# Reshaping an antibody against a DUF3077 domain-containing protein

The surface this antibody Fv covers is mostly helical, mixing aromatic, aliphatic and charged side chains with a stretch of loop. It belongs to a DUF3077 domain-containing protein from Gammaproteobacteria. All structures and binding effects here are computed, and none is measured.

Target: MQSVQMSTQAAENRAVWDQYFCAALIAESNLTAPVIGGPNSSHEDRQNLLVERATVLADKMMEHRR

Starting antibody: VH: QVQLQESGPGLVKPSETLSLTCTVSGGSIYYGAYYWGWIRQPPGKGLEWIGSILPLGVIRYNPSLKSRVTISVDTSKNQFSLKMNSMTAADTAVYYCARLPLFLLENPLSPLNGPPDYWGQGTLVTVSS VL: QSALTQPPSVSGAPGQRVAISCTGSSANIGAGNDVHWYQQLPRTAPKLLIYGNNKRPSGVPDRFSGSQSGTSASLVITGLQPEDEADYFCQSIDSSSVSVVFGTGTKVTVL

Predicted structure:
């Protein structure tokens, strides 16, 4: 059984992306319920939206590095 | 170029569990604003979305299938997988894996998947005794 | 859960215009969610043809155009060519179930 190995550049890119994701998650978590998900959304819906938004921001920050 | 390839058995007995794997090449599954999803098409019929996974923690399922579907990811193998329990003849279909870009709406109240932009070639799964 | 409704088939001669409707509801197209269109040649995976209601990916000819109004959308093929004979599907998001929904599909026949 063979495993997929990441290149050095891929591992570095992953680590940088993780840092951007964590920063984005913290920034987005400071938004209140009325901004994220609205007043009628469930707690799970708001958490999902938070993760989705942080992912998009992290990806955008990676694009700007290049 | 990102490429997706389905793998798994082509024949499943009624009441048993389907297990399919999608291997992604030409790009990392771990990061990026993409859902990774499963879509099926019964022979001669239309497309049905099964579900999608965002590797860092969001999974969305078709409500009509949710009770018997599990989607998972293995980032070390650059793969994601589908398990579907309690298969019947109605589940016979071509199963596609796909990448779905995640787009934010101007309205922060709505999640969006963009349209599937890369598809695997599809694998026929027949449910037969 | 709910499919978007399309006519089962449409046909036209080479050079003609055909239109394919995609009818949804207030929970999907009527909720302001974009409509996307796919072309599927026999025994192949679907290929994105139109996204965001009316935008063409690179490589898609300008004879394909899309529009959306109310709870419905339309794909128009002008200057119909033999290679356009395929199945066409619309797709949107259903906000009530947070789901990807596809249309029932339309076979285009070139006479």
């Amino acid at each position: 059984m063979q495993s997929v190995q990441m290149s050095t550049q891929a591992a570095e890119n992953r680590a940088v992306w993780d840092q951007y994701f964590c920063a984005a998650l913290i920034a987005e978590s400071n938004l209140t319920a009325p901004v994220i998900g609205g007043p009628n959304s469930s707690h799970e819906d708001r958490q999902n939206l938070l993760v989705e938004r942080a992912t998009v921001l992290a990806d955008k920050m990676m694009e700007h590095r290049r | 170029q990102v490429q997706l390839q389905e793998s798994g058995p082509g024949l499943v007995k009624p009441s048993e569990t389907l297990s399919l794997t999608c291997t992604v090449s030409g790009g990392s599954i771990y990061y990026g604003a993409y859902y990774w999803g499963w879509i099926r098409q019964p022979p001669g019929k239309g497309l049905e979305w099964i579900g999608s996974i965002l590797p860092l923690g969001v999974i969305r399922y078709n409500p009509s299938l949710k009770s018997r579907v599990t989607i998972s990811v293995d980032t070390s193998k650059n793969q994601f997988s589908l398990k579907m329990n309690s298969m019947t003849a109605a589940d016979t279909a071509v199963y596609y894996c796909a990448r779905l870009p995640l787009f934010l709406l101007e309205n922060p109240l709505s999640p969006l998947n963009g349209p599937p932009d890369y598809w695997g070639q599809g694998t026929l799964v027949t449910v037969s005794s | 859960q709910s499919a978007l409704t399309q006519p089962p088939s449409v046909s036209g001669a080479p050079g003609q215009r055909v239109a394919i409707s995609c009818t949804g509801s207030s929970a999907n197209i009527g909720a302001g969610n974009d409509v996307h269109w796919y072309q599927q040649l026999p025994r192949t995976a679907p290929k994105l043809l139109i996204y965001g209601n009316n935008k063409r990916p690179s490589g898609v000819p300008d004879r394909f155009s899309g529009s959306q109004s109310g709870t419905s959308a339309s794909l128009v093929i002008t200057g119909l060519q033999p290679e356009d004979e395929a199945d066409y599907f619309c797709q949107s998001i259903d906000s009530s179930s947070v789901s990807v929904v596809f249309g029932t599909g339309t076979k285009v026949t070139v006479l």

HC and LC denote the heavy and light chains, numbered sequentially rather than by an antibody scheme. Every swap is in HC, and each candidate is built from the best design so far, the incumbent, and compared with it.

## 1. HC Val58→Glu, Arg60→His and Leu109→Gln

In the prediction, this mutant looks like a large step backward. In the incumbent's CDR-H2, Val58 rests on target Asn48 and Val51, and HC Arg60 pairs with target Glu52. In CDR-H3, Leu109 meets target Gly37. The candidate has no reliable pose, but removing a salt bridge while adding an acid nearby plausibly causes repulsion.

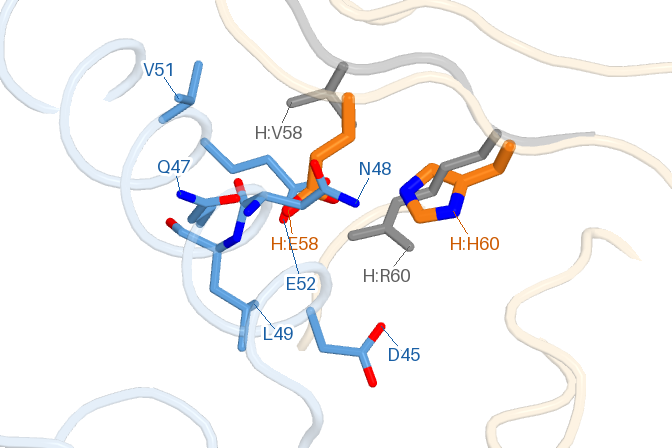
HC Val58→Glu and Arg60→His are overlaid on the incumbent's pose near target Asn48, Val51 and Glu52, with old side chains gray, new ones orange and target residues blue. In every panel, a dashed line is a polar contact in that particular model; some don't hold up in repeat predictions, and the text doesn't count them.

## 2. HC Tyr30→Gly and Tyr31→Arg

Once these swaps are introduced, the antibody is predicted to become a much weaker binder. The two CDR-H1 tyrosines cover target Asn13, Arg14, Trp17 and Asp18, with a hydrogen bond to the last. The candidate cannot be placed confidently. Losing both rings probably costs packing, and the new arginine may repel target Arg14.

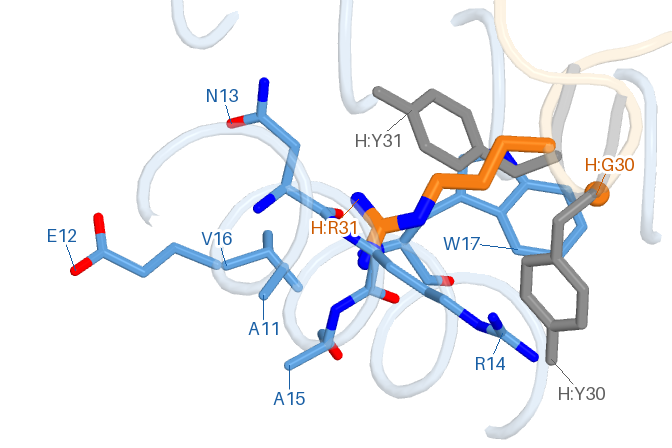
HC Tyr30→Gly and Tyr31→Arg are overlaid on the incumbent's pose beside target Asn13, Arg14 and Trp17.

## 3. HC Leu56→Gln

What this swap does, basically, is boost predicted binding. The CDR-H2 glutamine keeps leucine's contacts with target Trp17 and Phe21 and also reaches Thr55. Its methylenes and polar tip may suit this boundary between aromatic and polar surface. The swap is carried forward.

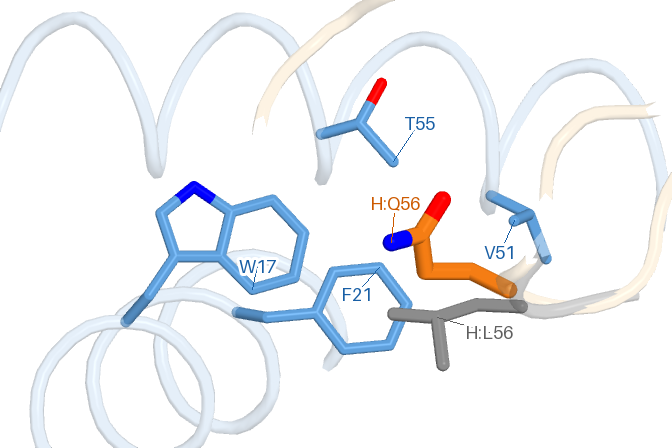
HC Leu56→Gln is shown with target Trp17, Phe21, Val51 and Thr55.

## 4. HC Tyr30→Asn, Gly32→Glu and Pro108→Leu

The computed effect on binding, judged against the incumbent, is a large reduction. Beforehand, HC Tyr30 lies against target Arg14, Trp17 and Asp18, HC Gly32 grazes target Trp17 and Asp59, and HC Pro108 skims target Gly37, Leu49 and Arg53. No dependable pose emerges afterward. Glutamate near target Asp59 is one suspect, though any of the swaps could contribute.

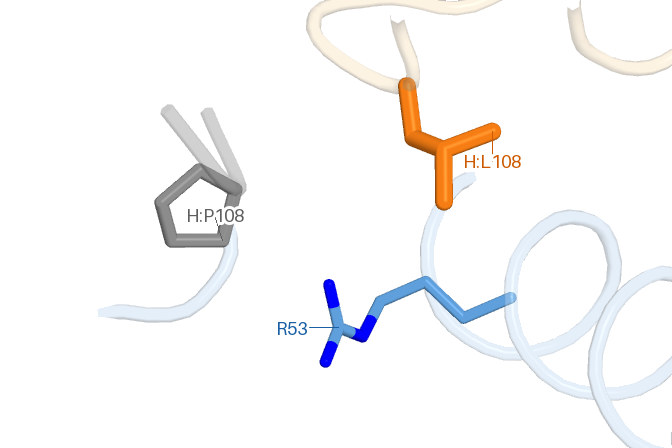
HC Pro108→Leu is overlaid on the incumbent's pose near target Arg53.

## 5. HC Pro101→Lys and Phe103→Tyr

This variant is predicted to bind the target better. Neither original CDR-H3 residue touches the target consistently, nor does the lysine, and the tyrosine only brushes target Val56. Direct contacts therefore explain little.

Elsewhere, HC Leu109 gains target Val35 and HC Leu112 gains target Arg53, suggesting that the loop settles differently, while HC Tyr30 loses its hydrogen bond to target Asp18. Both swaps join the incumbent.

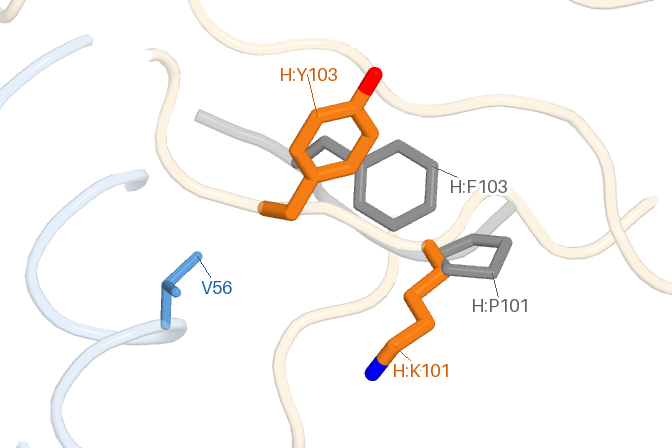
HC Pro101→Lys and Phe103→Tyr are shown with target Val56.

## 6. HC Tyr30→Glu, Tyr35→Lys and Leu54→His

Honestly, the modelled mutant looks like a step backward. The glutamate trades packing against target Arg14 for a salt bridge, and the lysine does likewise at target Glu52. The histidine hydrogen-bonds to target Thr55 but gives up leucine's contact with Glu52. Polar groups must shed water to pair, so the new bonds may not repay the lost packing.

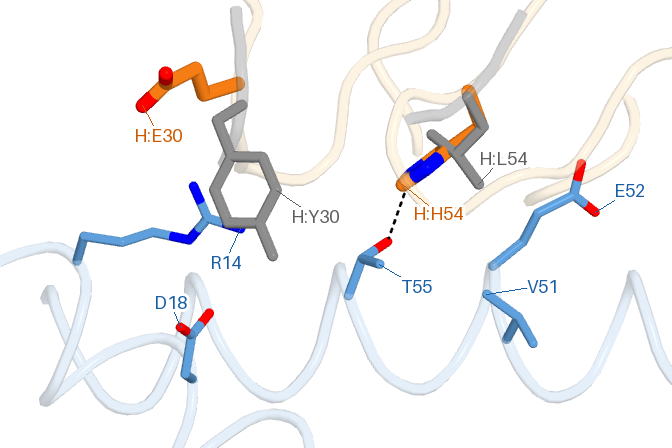
HC Tyr30→Glu and Leu54→His are shown with target Arg14, Glu52 and Thr55.

## 7. HC Gln56→Ser, Val58→Gln and Leu112→Arg

With these swaps in place, the antibody is expected to bind far more weakly. Its pose is uncertain, leaving only the old contacts as clues. Serine may be too short to span target Trp17, Phe21 and Thr55, and glutamine brings polarity to target Val51. Arginine replaces a leucine lying against target Glu52 and Arg53, and might repel the latter.

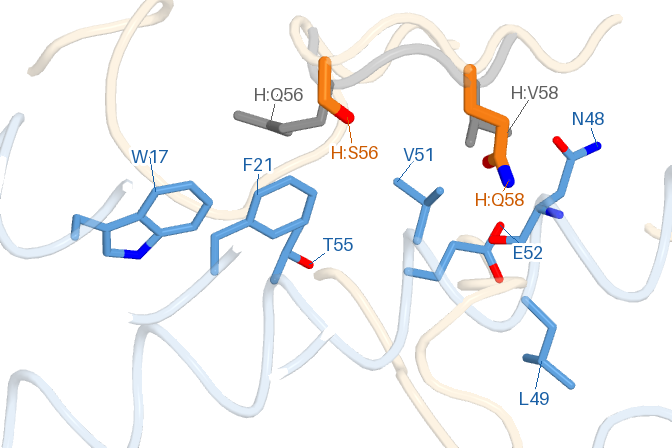
HC Gln56→Ser and Val58→Gln are overlaid on the incumbent's pose near target Trp17, Phe21, Asn48 and Val51.

## 8. HC Leu102→Gly and Leu112→Asn

What this pair does is reduce predicted binding. HC Leu102 covers target Glu52 and Val56, whereas glycine hardly reaches Val56. HC Asn112 hydrogen-bonds to the backbone of target Glu52 but lacks leucine's contact with target Arg53. HC Leu109 also leaves target Val35 and Ile36. CDR-H3 seems to benefit from nonpolar bulk here.

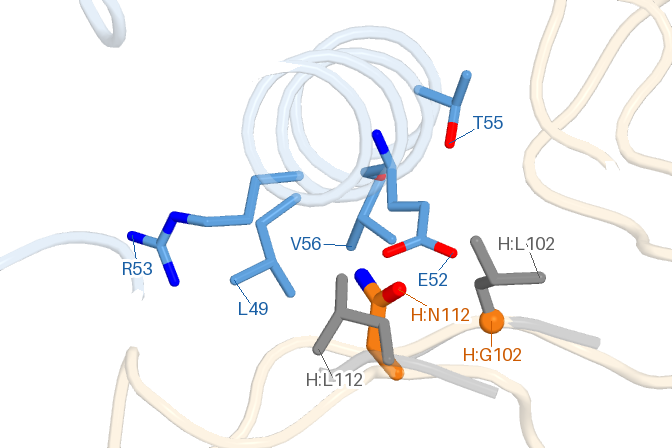
HC Leu102→Gly and Leu112→Asn are shown with target Glu52, Arg53 and Val56.

## 9. HC Leu104→Trp, Pro111→Arg and Pro116→Ile

Against the incumbent, the predicted effect on binding is an improvement. In CDR-H3, tryptophan retains leucine's contacts with target Arg53 and Val56 and extends to Leu57. Arginine forms a salt bridge with target Asp45, where proline only grazed target Leu49 and Glu52. HC position 116 makes no lasting contact either way.

HC Arg60 also gains a salt bridge to target Asp45, and the backbone of HC Leu105 bonds to target Arg53, although HC Leu109 loses contacts with the target loop. Broader packing and charge pairing may both help. All three swaps are kept.

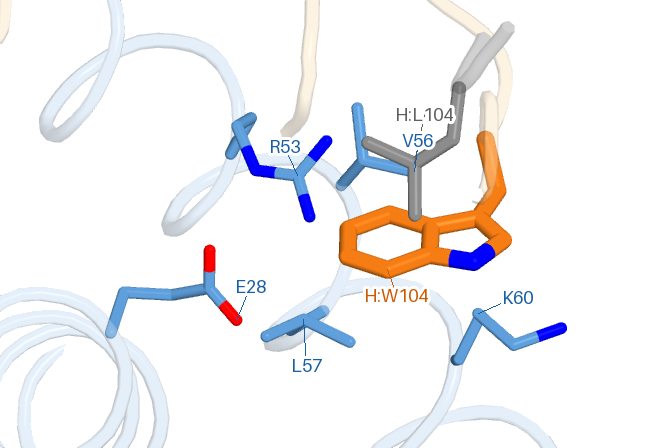
HC Leu104→Trp is shown with target Arg53, Val56 and Leu57.

## 10. HC Tyr31→His, Gly32→Asn and Ala33→Lys

This variant is computed to bind the target far worse. In the incumbent, HC Tyr31 covers target Asn13, Arg14 and Trp17, while HC Ala33 sits against target Thr55 and Val56, its backbone bonded to Asp59. No trustworthy pose results, but enlarging the glycine and alanine may crowd this close approach.

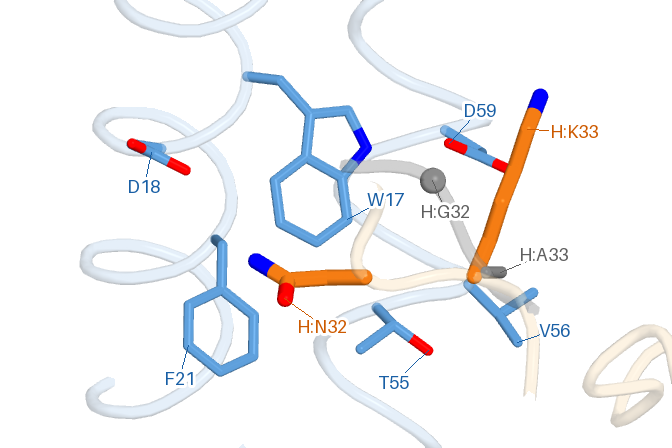
HC Gly32→Asn and Ala33→Lys are overlaid on the incumbent's pose near target Trp17, Thr55, Val56 and Asp59.

## 11. HC Gly32→Phe and Val58→His

Frankly, the prediction looks like a major setback. The glycine lightly touches target Trp17, Thr55 and Asp59, and the valine fits against target Asn48 and Val51. The candidate's placement is unresolved, and one or both sites may lack room for a ring.

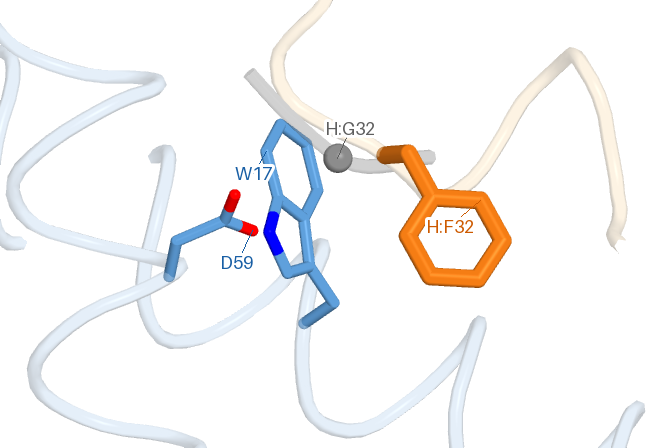
HC Gly32→Phe is overlaid on the incumbent's pose beside target Trp17 and Asp59.

## 12. HC Tyr35→Asn

Once this swap is made, predicted binding becomes much weaker. The CDR-H1 tyrosine both presses against target Glu52 and hydrogen-bonds to it, while asparagine scarcely reaches it. HC Leu102 also loses target Val56, and HC Leu105 loses its bond to target Arg53, suggesting that the ring helps support CDR-H3.

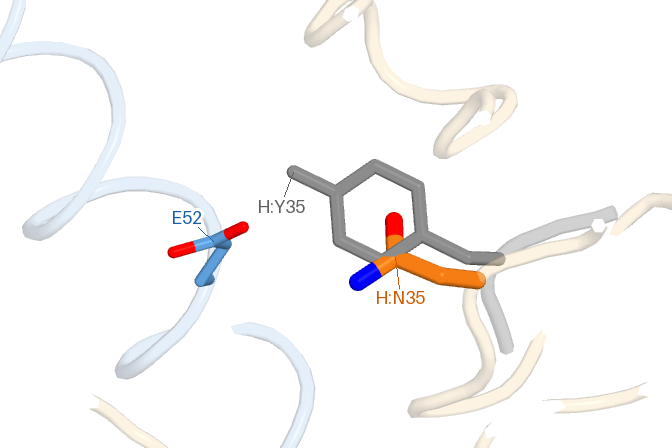
HC Tyr35→Asn is shown with target Glu52.

## 13. HC Ala33→His, Tyr35→Arg and Asn107→Gln

What these swaps do is sharply reduce computed binding. Histidine adds a hydrogen bond to target Asp59 but drops alanine's contact with target Thr55. Arginine makes little contact with target Glu52 despite their opposite charges, and glutamine loses a faint touch on target Arg53. HC Leu105 again loses its backbone bond, consistent with a supporting role for HC Tyr35.

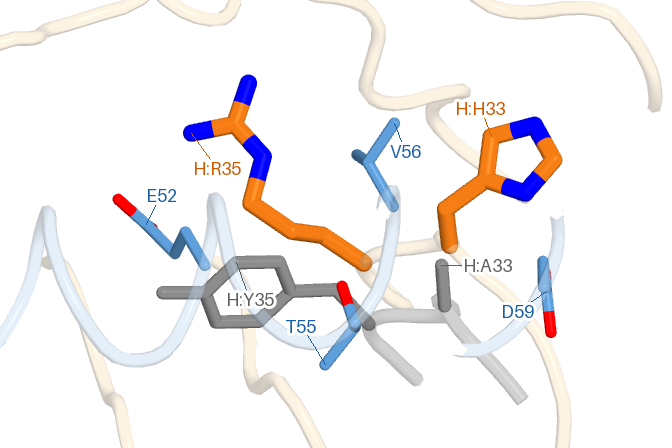
HC Ala33→His and Tyr35→Arg are shown with target Glu52, Thr55, Val56 and Asp59.

## 14. HC Ser28→Ala, Tyr31→Phe and Tyr35→Leu

The modelled effect on binding is roughly neutral, so the incumbent stays. HC position 28 has no stable contact before or after, and phenylalanine preserves the packing against target Asn13, Arg14 and Trp17. HC Arg111 loses its salt bridge, while HC Leu109 regains target Val35.

Like asparagine, leucine at HC position 35 only brushes target Glu52, yet this candidate holds up. Nonpolar bulk may matter more there than the hydrogen bond, although the accompanying swaps could be compensating.

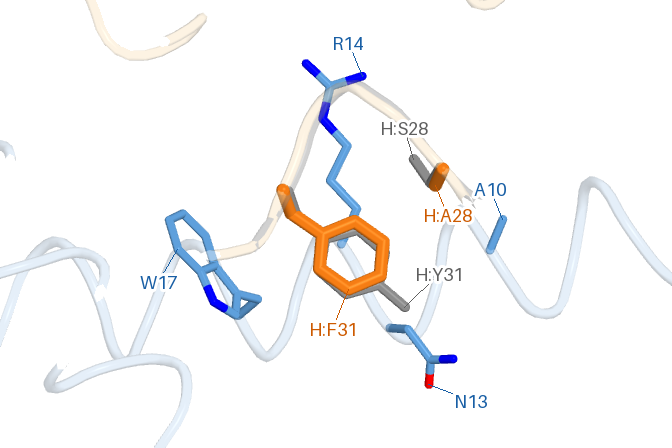
HC Ser28→Ala and Tyr31→Phe are shown with target Ala10, Asn13, Arg14 and Trp17.

## 15. HC Ala33→Leu

This variant is predicted to bind the target much worse. Leucine touches target Asp59 but loses alanine's backbone hydrogen bond to it, along with the packing against target Thr55 and Val56. The larger side chain probably pushes CDR-H1 away from the helix.

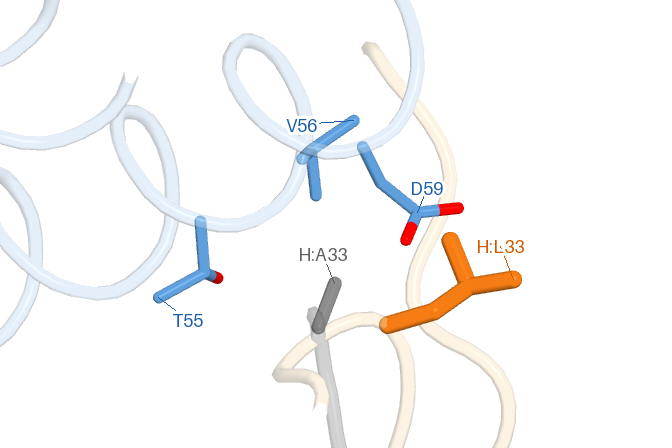
HC Ala33→Leu is shown with target Thr55, Val56 and Asp59.

## The resulting design and what the target wants

Candidate 9 is the overall best, with far better predicted binding than the start. It carries HC Leu56→Gln, Pro101→Lys, Phe103→Tyr, Leu104→Trp, Pro111→Arg and Pro116→Ile, with LC unchanged.

Final antibody: VH: QVQLQESGPGLVKPSETLSLTCTVSGGSIYYGAYYWGWIRQPPGKGLEWIGSILPQGVIRYNPSLKSRVTISVDTSKNQFSLKMNSMTAADTAVYYCARLKLYWLENPLSRLNGPIDYWGQGTLVTVSS VL: QSALTQPPSVSGAPGQRVAISCTGSSANIGAGNDVHWYQQLPRTAPKLLIYGNNKRPSGVPDRFSGSQSGTSASLVITGLQPEDEADYFCQSIDSSSVSVVFGTGTKVTVL

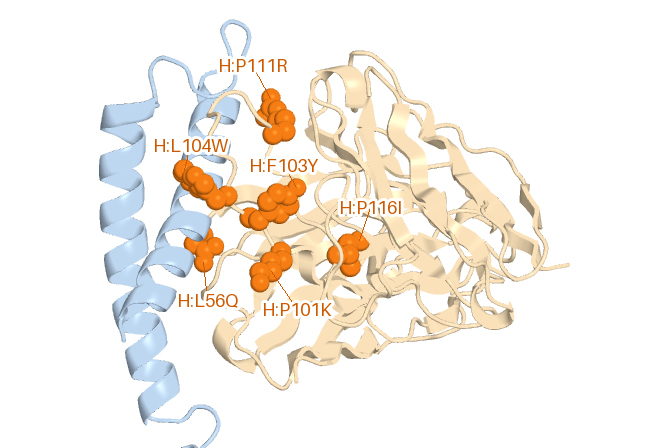
The final complex shows the target in pale blue and the antibody in pale orange, with side chains that differ from the start as orange spheres.

The predictions favor bulky, largely nonpolar side chains at HC positions 35, 102, 104 and 112, along the target helix bearing Glu52, Arg53, Val56 and Leu57. Around target Trp17 they favor an aromatic ring at HC 31 and glutamine at HC 56. Arginines at HC 60 and 111 suit the acidic patch formed by target Asp45 and Glu52, while the close approaches appear best served by compact HC Gly32, Ala33 and Val58.

Single swaps give the clearest warnings: avoid a bulky residue at HC 33 or a short polar one at HC 35. The combined swaps also argue, less directly, against enlarging HC Gly32 or trading established packing for extra polar bonds.